Engineer: The target is a DUF1579 domain-containing protein from Flavobacteriales.

Target sequence: MIKTKTYLVLFLMPLLVWSQDNKLDGFDNLVDKTWIAKGEWSNGYEFKQEVSYNYDLNKMIVVAKSKGFTNEAQTEYGSRNHGIRKYDAEKDTIEFWEFDVFGGVTQGTVEFKDMGIFYHCKYGKAMVSDCWEYVDDRTYKFTLGSYKDGQWKAVYLQAEFKLKEE

Starting minibinder: MDPDEPLSPEELEEIMADIRSILYNRLFYRGIEDADIESVIRRVYRSFADDLGLSPAQKDQLERAVDQFIEELRAGAAR

In silico complex, binder last:
Amino acid sequence: MIKTKTYLVLFLMPLLVWSQDNKLDGFDNLVDKTWIAKGEWSNGYEFKQEVSYNYDLNKMIVVAKSKGFTNEAQTEYGSRNHGIRKYDAEKDTIEFWEFDVFGGVTQGTVEFKDMGIFYHCKYGKAMVSDCWEYVDDRTYKFTLGSYKDGQWKAVYLQAEFKLKEE
Amino acid sequence: MDPDEPLSPEELEEIMADIRSILYNRLFYRGIEDADIESVIRRVYRSFADDLGLSPAQKDQLERAVDQFIEELRAGAAR
Repeated sequence: MIKTKTYLVLFLMPLLVWSQDNKLDGFDNLVDKTWIAKGEWSNGYEFKQEVSYNYDLNKMIVVAKSKGFTNEAQTEYGSRNHGIRKYDAEKDTIEFWEFDVFGGVTQGTVEFKDMGIFYHCKYGKAMVSDCWEYVDDRTYKFTLGSYKDGQWKAVYLQAEFKLKEE
Repeated sequence: MDPDEPLSPEELEEIMADIRSILYNRLFYRGIEDADIESVIRRVYRSFADDLGLSPAQKDQLERAVDQFIEELRAGAAR
């Protein structure tokens, strides 16, 4: 009885060292859901993006798949991006890869900060960031720009992602 | 002070390739008319020029390359 409790406590101590923490749990409100950004530019044109998030590989990664326009004429709509988020225990960082329909790949890091999920990447020596800021369980505010020293130095795009009903 | 050394053609193309990549990969592509996309492109390149520490002469080179890129987008959209 007492030995069993002692082994359970010791067994849990190594589990704390191995970390049963899900370092990707900042994505928990996004996963198993589809999110839609719709909006209107100042000239009246509309845009649309759909993003679905799921855990995969026993929660070792988060997969983000987006749908959007796949050509310049906006006459084709389909799979646009395939993204992967993974914790790297050696660096103590969350890394991401974003593969796009045009054959490109963007890579960088994820930071959970305040109410936001930040993606930081480099284009040459320049840093570019985007952020999904939690508003409520059905709404995220999206910002893309230059983020440095805890502040947006420039904002390139803002949009709102709403939970897709159904 | 020879900070006026121009960007090489290769350096300039690398910067322009990076700008095009951000437009395609991060902006969730192209619901945007040329006027809106022009404004976004200019905010991006100015931010990049500052981050890269470009001299005034190098910024002028980049601005001209961006102007040409915007004209190419307009020509493509007119088709």

Analyst: All structures and binding effects discussed here are computed predictions, not experimental measurements.

Engineer: Is predicted binding diminished in the binder mutant N25D/Y29L?

Analyst: No, it is undiminished, and the starting design remains the template. Binder Asn25 hydrogen-bonds to target Asp100, whereas Asp25 puts like charges together. Loop position 29 moves from target Glu72 to Trp41, the pose shifts, and binder Arg30 reaches target Phe102. The new packing may offset the repulsion.

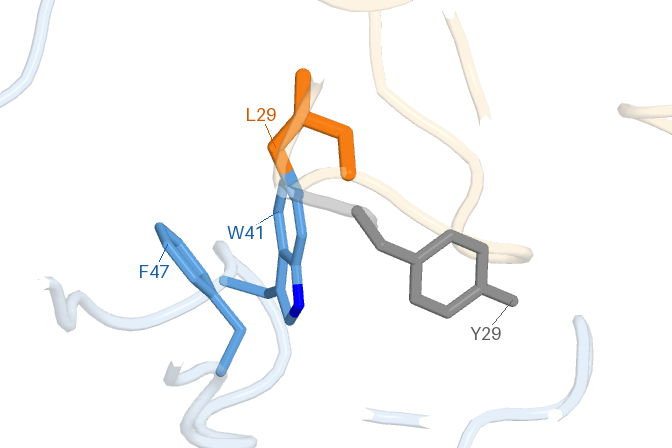
Y29L near target Trp41 and Phe47, with the old binder overlaid on the new pose (old side chain gray, new orange, target residues blue). Dashes in these pictures mark polar contacts in a single prediction; only those that persist from model to model count as bonds in the text.

Engineer: Describe the predicted binding consequence of R26K/V44N/S47T.

Analyst: Decline. Binder Arg26 forms a salt bridge with target Asp130 and lies against Tyr123 and Leu144. Binder Val44 and Ser47 both touch target Tyr156, the serine adding a hydrogen bond. The mutant has no reliable pose, so I cannot tell which swap hurts.

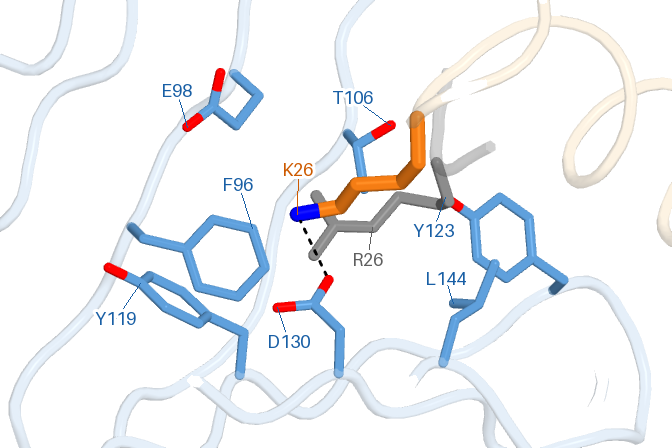
R26K with target Tyr123, Asp130 and Leu144.

Engineer: True or false: relative to the template, F28Y would favor binding.

Analyst: False; predicted binding is unaffected. The binder's ring keeps its contact with target Gln49, adds one with Arg80 and hydrogen-bonds to Asn81. That bond may only repay the cost of taking a hydroxyl out of water. The template keeps Phe28.

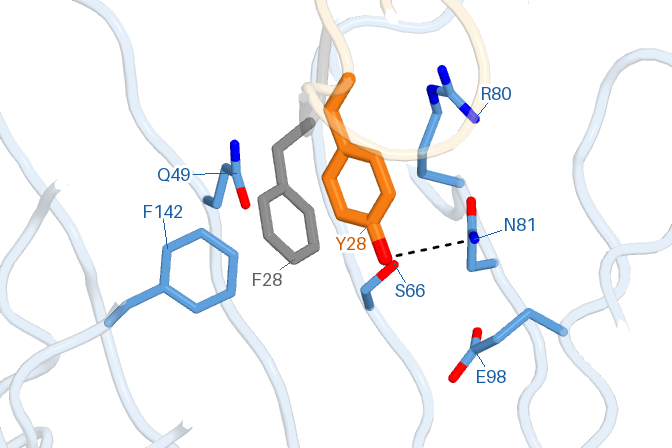
F28Y with target Gln49, Arg80 and Asn81.

Engineer: Does I22K/Y29Q/E33K weaken or strengthen binding?

Analyst: It weakens predicted binding, leaving the pose uncertain. In the template, binder Ile22 rests on target Tyr123 and Val128, binder Tyr29 meets target Glu72, and binder Glu33 grazes target Asn43. A lysine charge on that nonpolar Tyr123 and Val128 surface is a plausible cost, though it isn't tested alone.

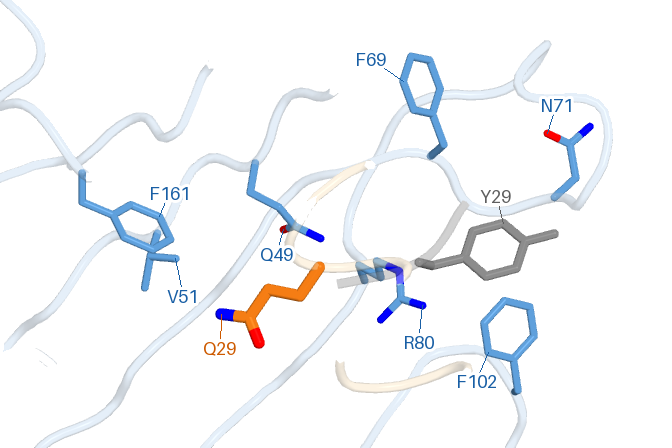
Y29Q near target Phe69, Asn71 and Arg80, with the mutant overlaid on the template's pose.

Engineer: Is binding diminished in L27W/V44E?

Analyst: Yes, it is predicted to fall. Binder Leu27 sits against target Leu144 and Leu157, and binder Val44 against target Tyr156. Tryptophan may be too bulky and glutamate too polar for this hydrophobic patch, but there is no dependable mutant structure to check.

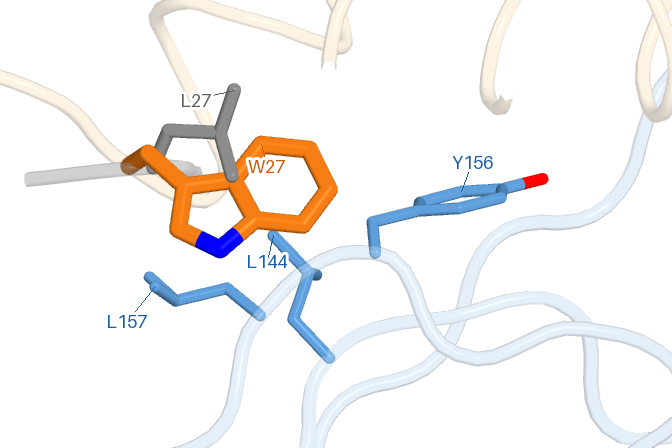
L27W near target Leu144, Tyr156 and Leu157, with the mutant overlaid on the template's pose.

Engineer: What is the predicted effect of I32K?

Analyst: Improvement. This loop residue leaves target Trp41 and makes a backbone hydrogen bond with Asn43. As the pose shifts, binder Arg30 meets target Phe102 and binder Asp34 bonds to the backbone of target Ser42. The benefit may come from the resettled loop more than from the charge. This mutant becomes the template.

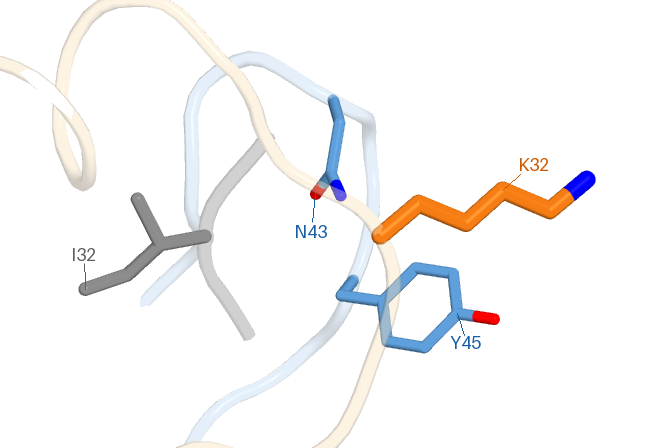
I32K near target Asn43 and Tyr45, with the old binder overlaid on the new pose.

Engineer: True or false: S21R/Y24R/E33D would favor binding over that template.

Analyst: True, as modelled, and all three swaps carry forward. Binder Arg21 still lies on target Tyr123. Binder Arg24 keeps the backbone bond to target Arg80 and adds packing against Phe102, while position 33 still only brushes target Asn43. Elsewhere, binder Ile22 gains target Tyr156, binder Asp51 bonds to the backbone of target Met127, and binder Arg30 trades target Phe102 for Trp41. The bond from binder Asp34 to target Ser42 disappears. Arginine's long chain and flat charged tip suit aromatic rings, but no swap earns the credit alone.

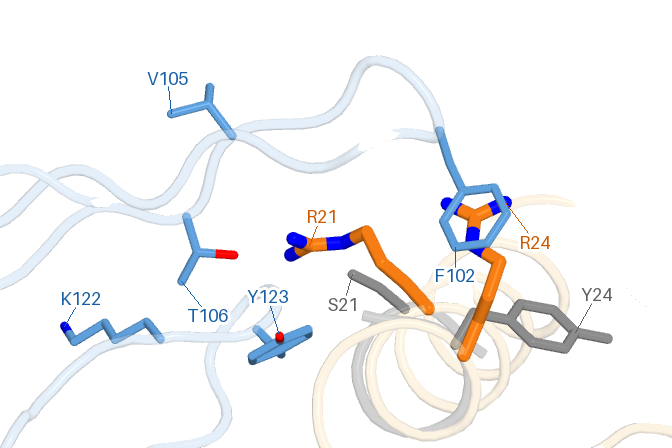
S21R and Y24R with target Phe102, Thr106 and Tyr123.

Engineer: Does R26L/V40N weaken or strengthen binding?

Analyst: It sharply weakens predicted binding, and no trustworthy pose emerges. Leucine cannot replace the salt bridge from binder Arg26 to target Asp130, and asparagine puts a polar amide where binder Val40 touches target Tyr156. Either or both could be responsible.

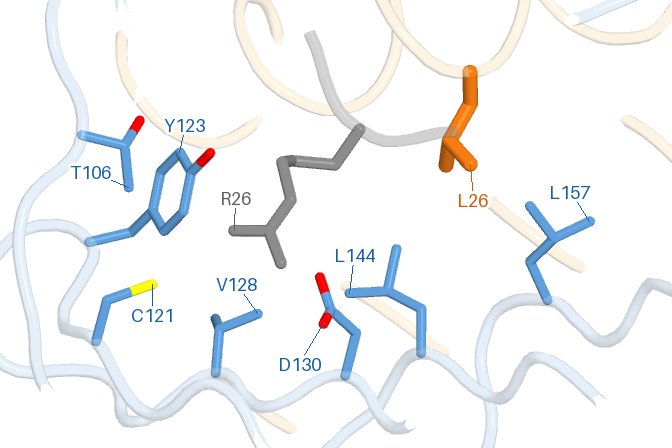
R26L near target Tyr123, Asp130 and Leu144, with the mutant overlaid on the template's pose.

Engineer: Is predicted binding diminished in R43W?

Analyst: Yes, greatly. Arg43, on the binder's second helix, hydrogen-bonds to the target backbone at Val155 and Tyr156. A rigid, bulky indole may not fit beside that strand, although the mutant cannot be placed well enough to show a clash.

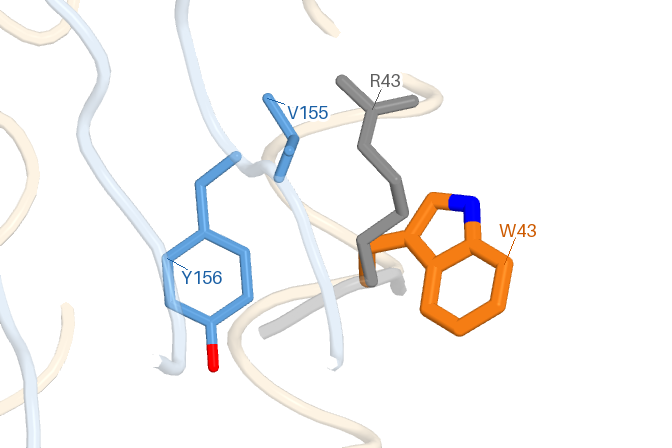
R43W with target Val155 and Tyr156.

Engineer: Give me a verdict on D36M/V40F/R43M.

Analyst: Decline, and the predicted drop is steep. Binder Asp36 touches target Trp41 and hydrogen-bonds to Ser42, while binder Val40 and Arg43 engage the strand around target Tyr156. All three become large nonpolar residues. Crowding is possible, but with the pose unresolved, the cause stays open.

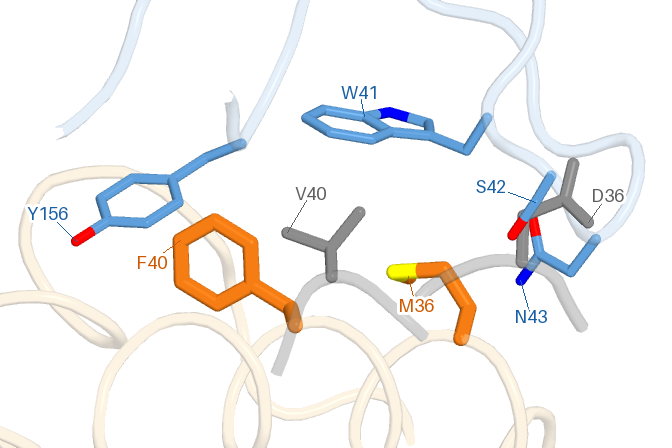
D36M and V40F with target Trp41, Ser42 and Tyr156.

Engineer: True or false: F48M would favor binding.

Analyst: False; it is expected to disfavor binding. On the second helix, binder Phe48 spans target Tyr123, Ala126 and Val128, while methionine reaches only Ala126. Binder Ile22, Arg30 and Asp51 also lose packing, though binder Tyr29 picks up target Trp41. The broad ring seems to fill this patch better than a flexible chain.

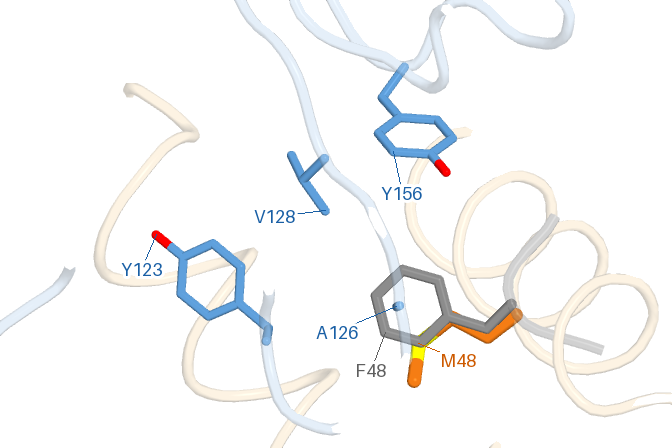
F48M with target Tyr123, Ala126 and Val128.

Engineer: Does R21N weaken or strengthen binding?

Analyst: It weakens binding in the prediction. Binder Asn21 still touches target Tyr123, but the hydrogen bonds from binder Asn25 to target Asp100 and from binder Asp51 to target Met127 vanish. Binder Arg30 leaves target Trp41, while binder Phe28 gains target Arg80. Arginine's reach may help seat the first helix, and the template keeps it.

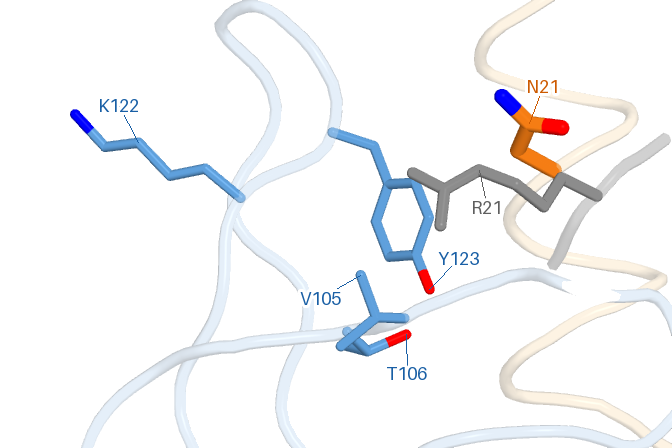
R21N with target Thr106, Lys122 and Tyr123.

Engineer: Is binding diminished in R30N/L52I?

Analyst: No, computed binding is about level, so the template stands. Binder position 30 leaves target Trp41, Tyr45, Phe47 and Gln74 to lie against Phe69 and Asn71, hydrogen-bonding to Arg80 and the Phe69 backbone. Binder Ile52 touches target Lys125 as leucine does. In the shifted pose, binder Asn25 switches from target Asp100 to Thr106, and binder Phe28 gains packing while Ile22 and Phe48 lose some. These exchanges appear to cancel.

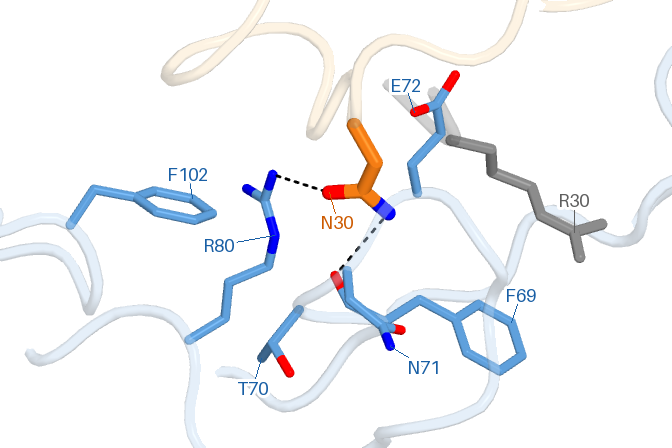
R30N near target Phe69, Asn71 and Arg80, with the old binder overlaid on the new pose.

Engineer: What is the predicted consequence of D36A?

Analyst: None. Alanine gives up the packing on target Trp41 and the hydrogen bonds to Ser42, which it now scarcely reaches. Those contacts therefore look dispensable, though Asp36 stays in the template.

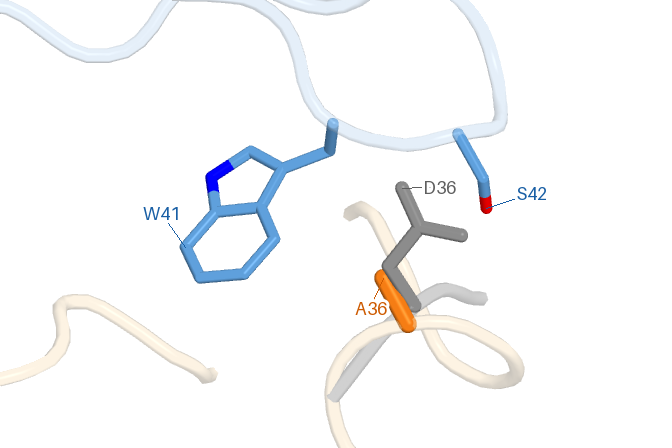
D36A with target Trp41 and Ser42.

Engineer: True or false: R43T would favor binding.

Analyst: True, by prediction, and Thr43 joins the template. It replaces arginine's bonds to the target backbone with packing against Tyr156, and binder Asp34 gains a hydrogen bond to target Asn43. Since arginine's bonds are expendable, the trouble with tryptophan here is more likely its size or shape.

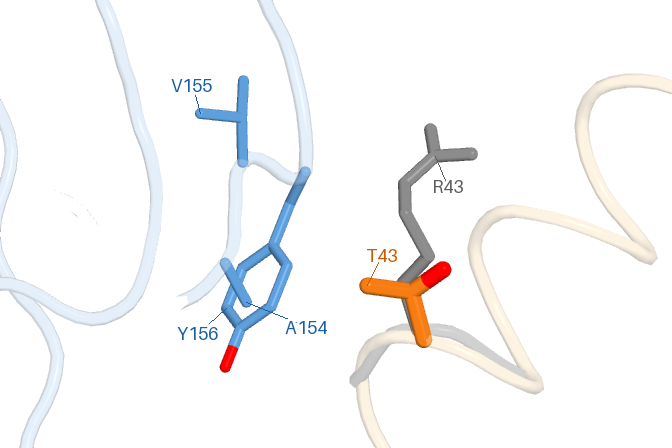
R43T with target Ala154, Val155 and Tyr156.

Engineer: Does I22L/R30N weaken or strengthen binding?

Analyst: It strengthens predicted binding, and both swaps enter the template. Binder Leu22 touches target Tyr123, Val128 and Tyr156, just as isoleucine does. Binder Asn30 keeps target Gln74 and adds Tyr45, while binder Asp36 loses its packing on target Ser42. These small changes don't clearly explain the gain, and neither swap is tested alone.

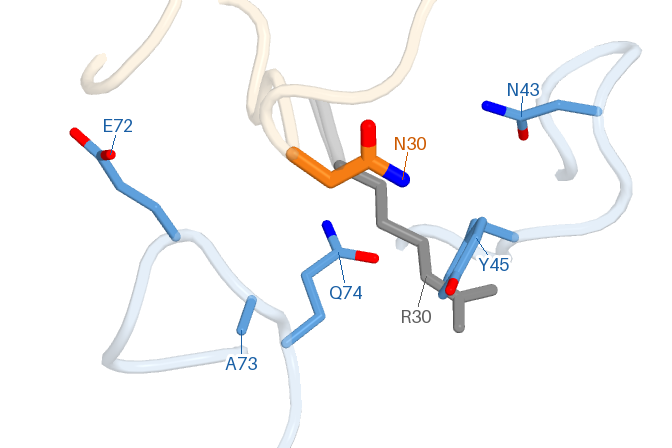
R30N with target Tyr45 and Gln74.

Engineer: Is binding diminished in R26Y/G76A?

Analyst: No, it is predicted to hold steady, and the template is unchanged. Binder Tyr26 replaces the salt bridge to target Asp130 with a hydrogen bond, keeps Leu144 and trades Tyr123 for Phe142. Binder Arg21 and Leu22 gain contacts, Leu27 loses some, and Asn25 switches its bond from target Asp100 to Tyr123. A large hydrogen-bond donor may thus suffice at position 26. Position 76, on the binder's third helix, makes no lasting target contact either way.

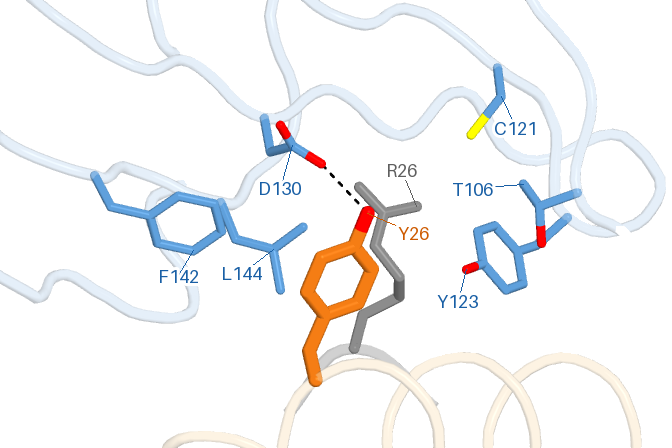
R26Y with target Asp130, Phe142 and Leu144.

Engineer: Sum up the predicted effect of R26Y/F28L/S39R.

Analyst: None. Binder Tyr26 and its neighbors rearrange as before. Binder Leu28 keeps target Leu157 and exchanges Phe47, Gln49 and Arg80 for Trp41, suggesting that another hydrophobic residue can serve in this loop. Neither serine nor arginine at binder position 39 steadily engages the target. The template stays.

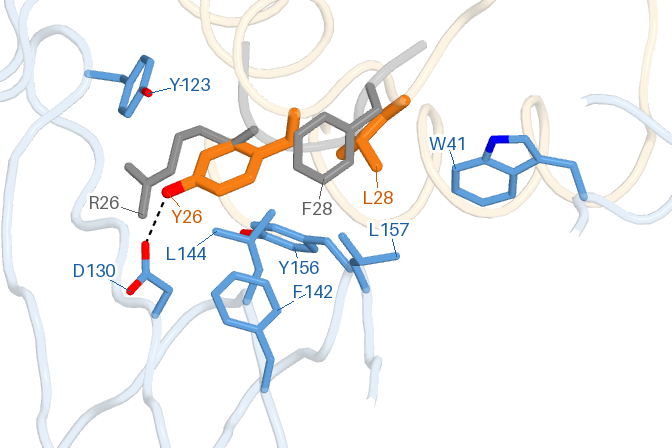
R26Y and F28L with target Trp41, Asp130, Phe142 and Leu157.

Engineer: Which design comes out best overall?

Analyst: The template carrying S21R/I22L/Y24R/R30N/I32K/E33D/R43T. It is predicted to bind far better than the start, with a confidently modelled interface.

Its sequence: MDPDEPLSPEELEEIMADIRRLLRNRLFYNGKDDADIESVIRTVYRSFADDLGLSPAQKDQLERAVDQFIEELRAGAAR

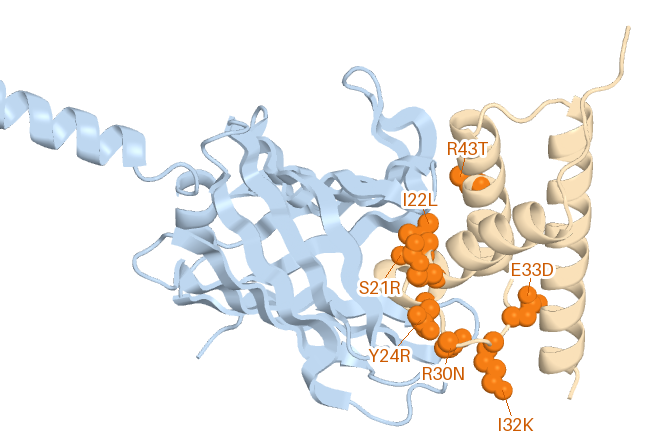
The whole final complex, with the target pale blue, the binder pale orange and side chains that differ from the start as orange spheres.

Engineer: What does this target want from a binder?

Analyst: The predictions favor nonpolar cover over target Tyr123, Val128, Leu144, Tyr156 and Leu157, supplied by binder Leu22, Leu27, Phe28, Val40, Val44 and Phe48. Single swaps support an aromatic ring at binder position 48, compact threonine at 43, arginine over asparagine at 21, and lysine over isoleucine at 32. Position 26 appears to need a long side chain that both packs and bonds to target Asp130, as arginine and tyrosine do. Binder Arg24 and Asn30 belong to favorable combinations, while the contacts of binder Asp36 seem optional.

The predictions argue against tryptophan at 43 and methionine at 48. Less certainly, because those swaps come in groups, they also disfavor leucine at 26, extra bulk at 27 or 40, and charged or polar side chains at 22, 40 and 44.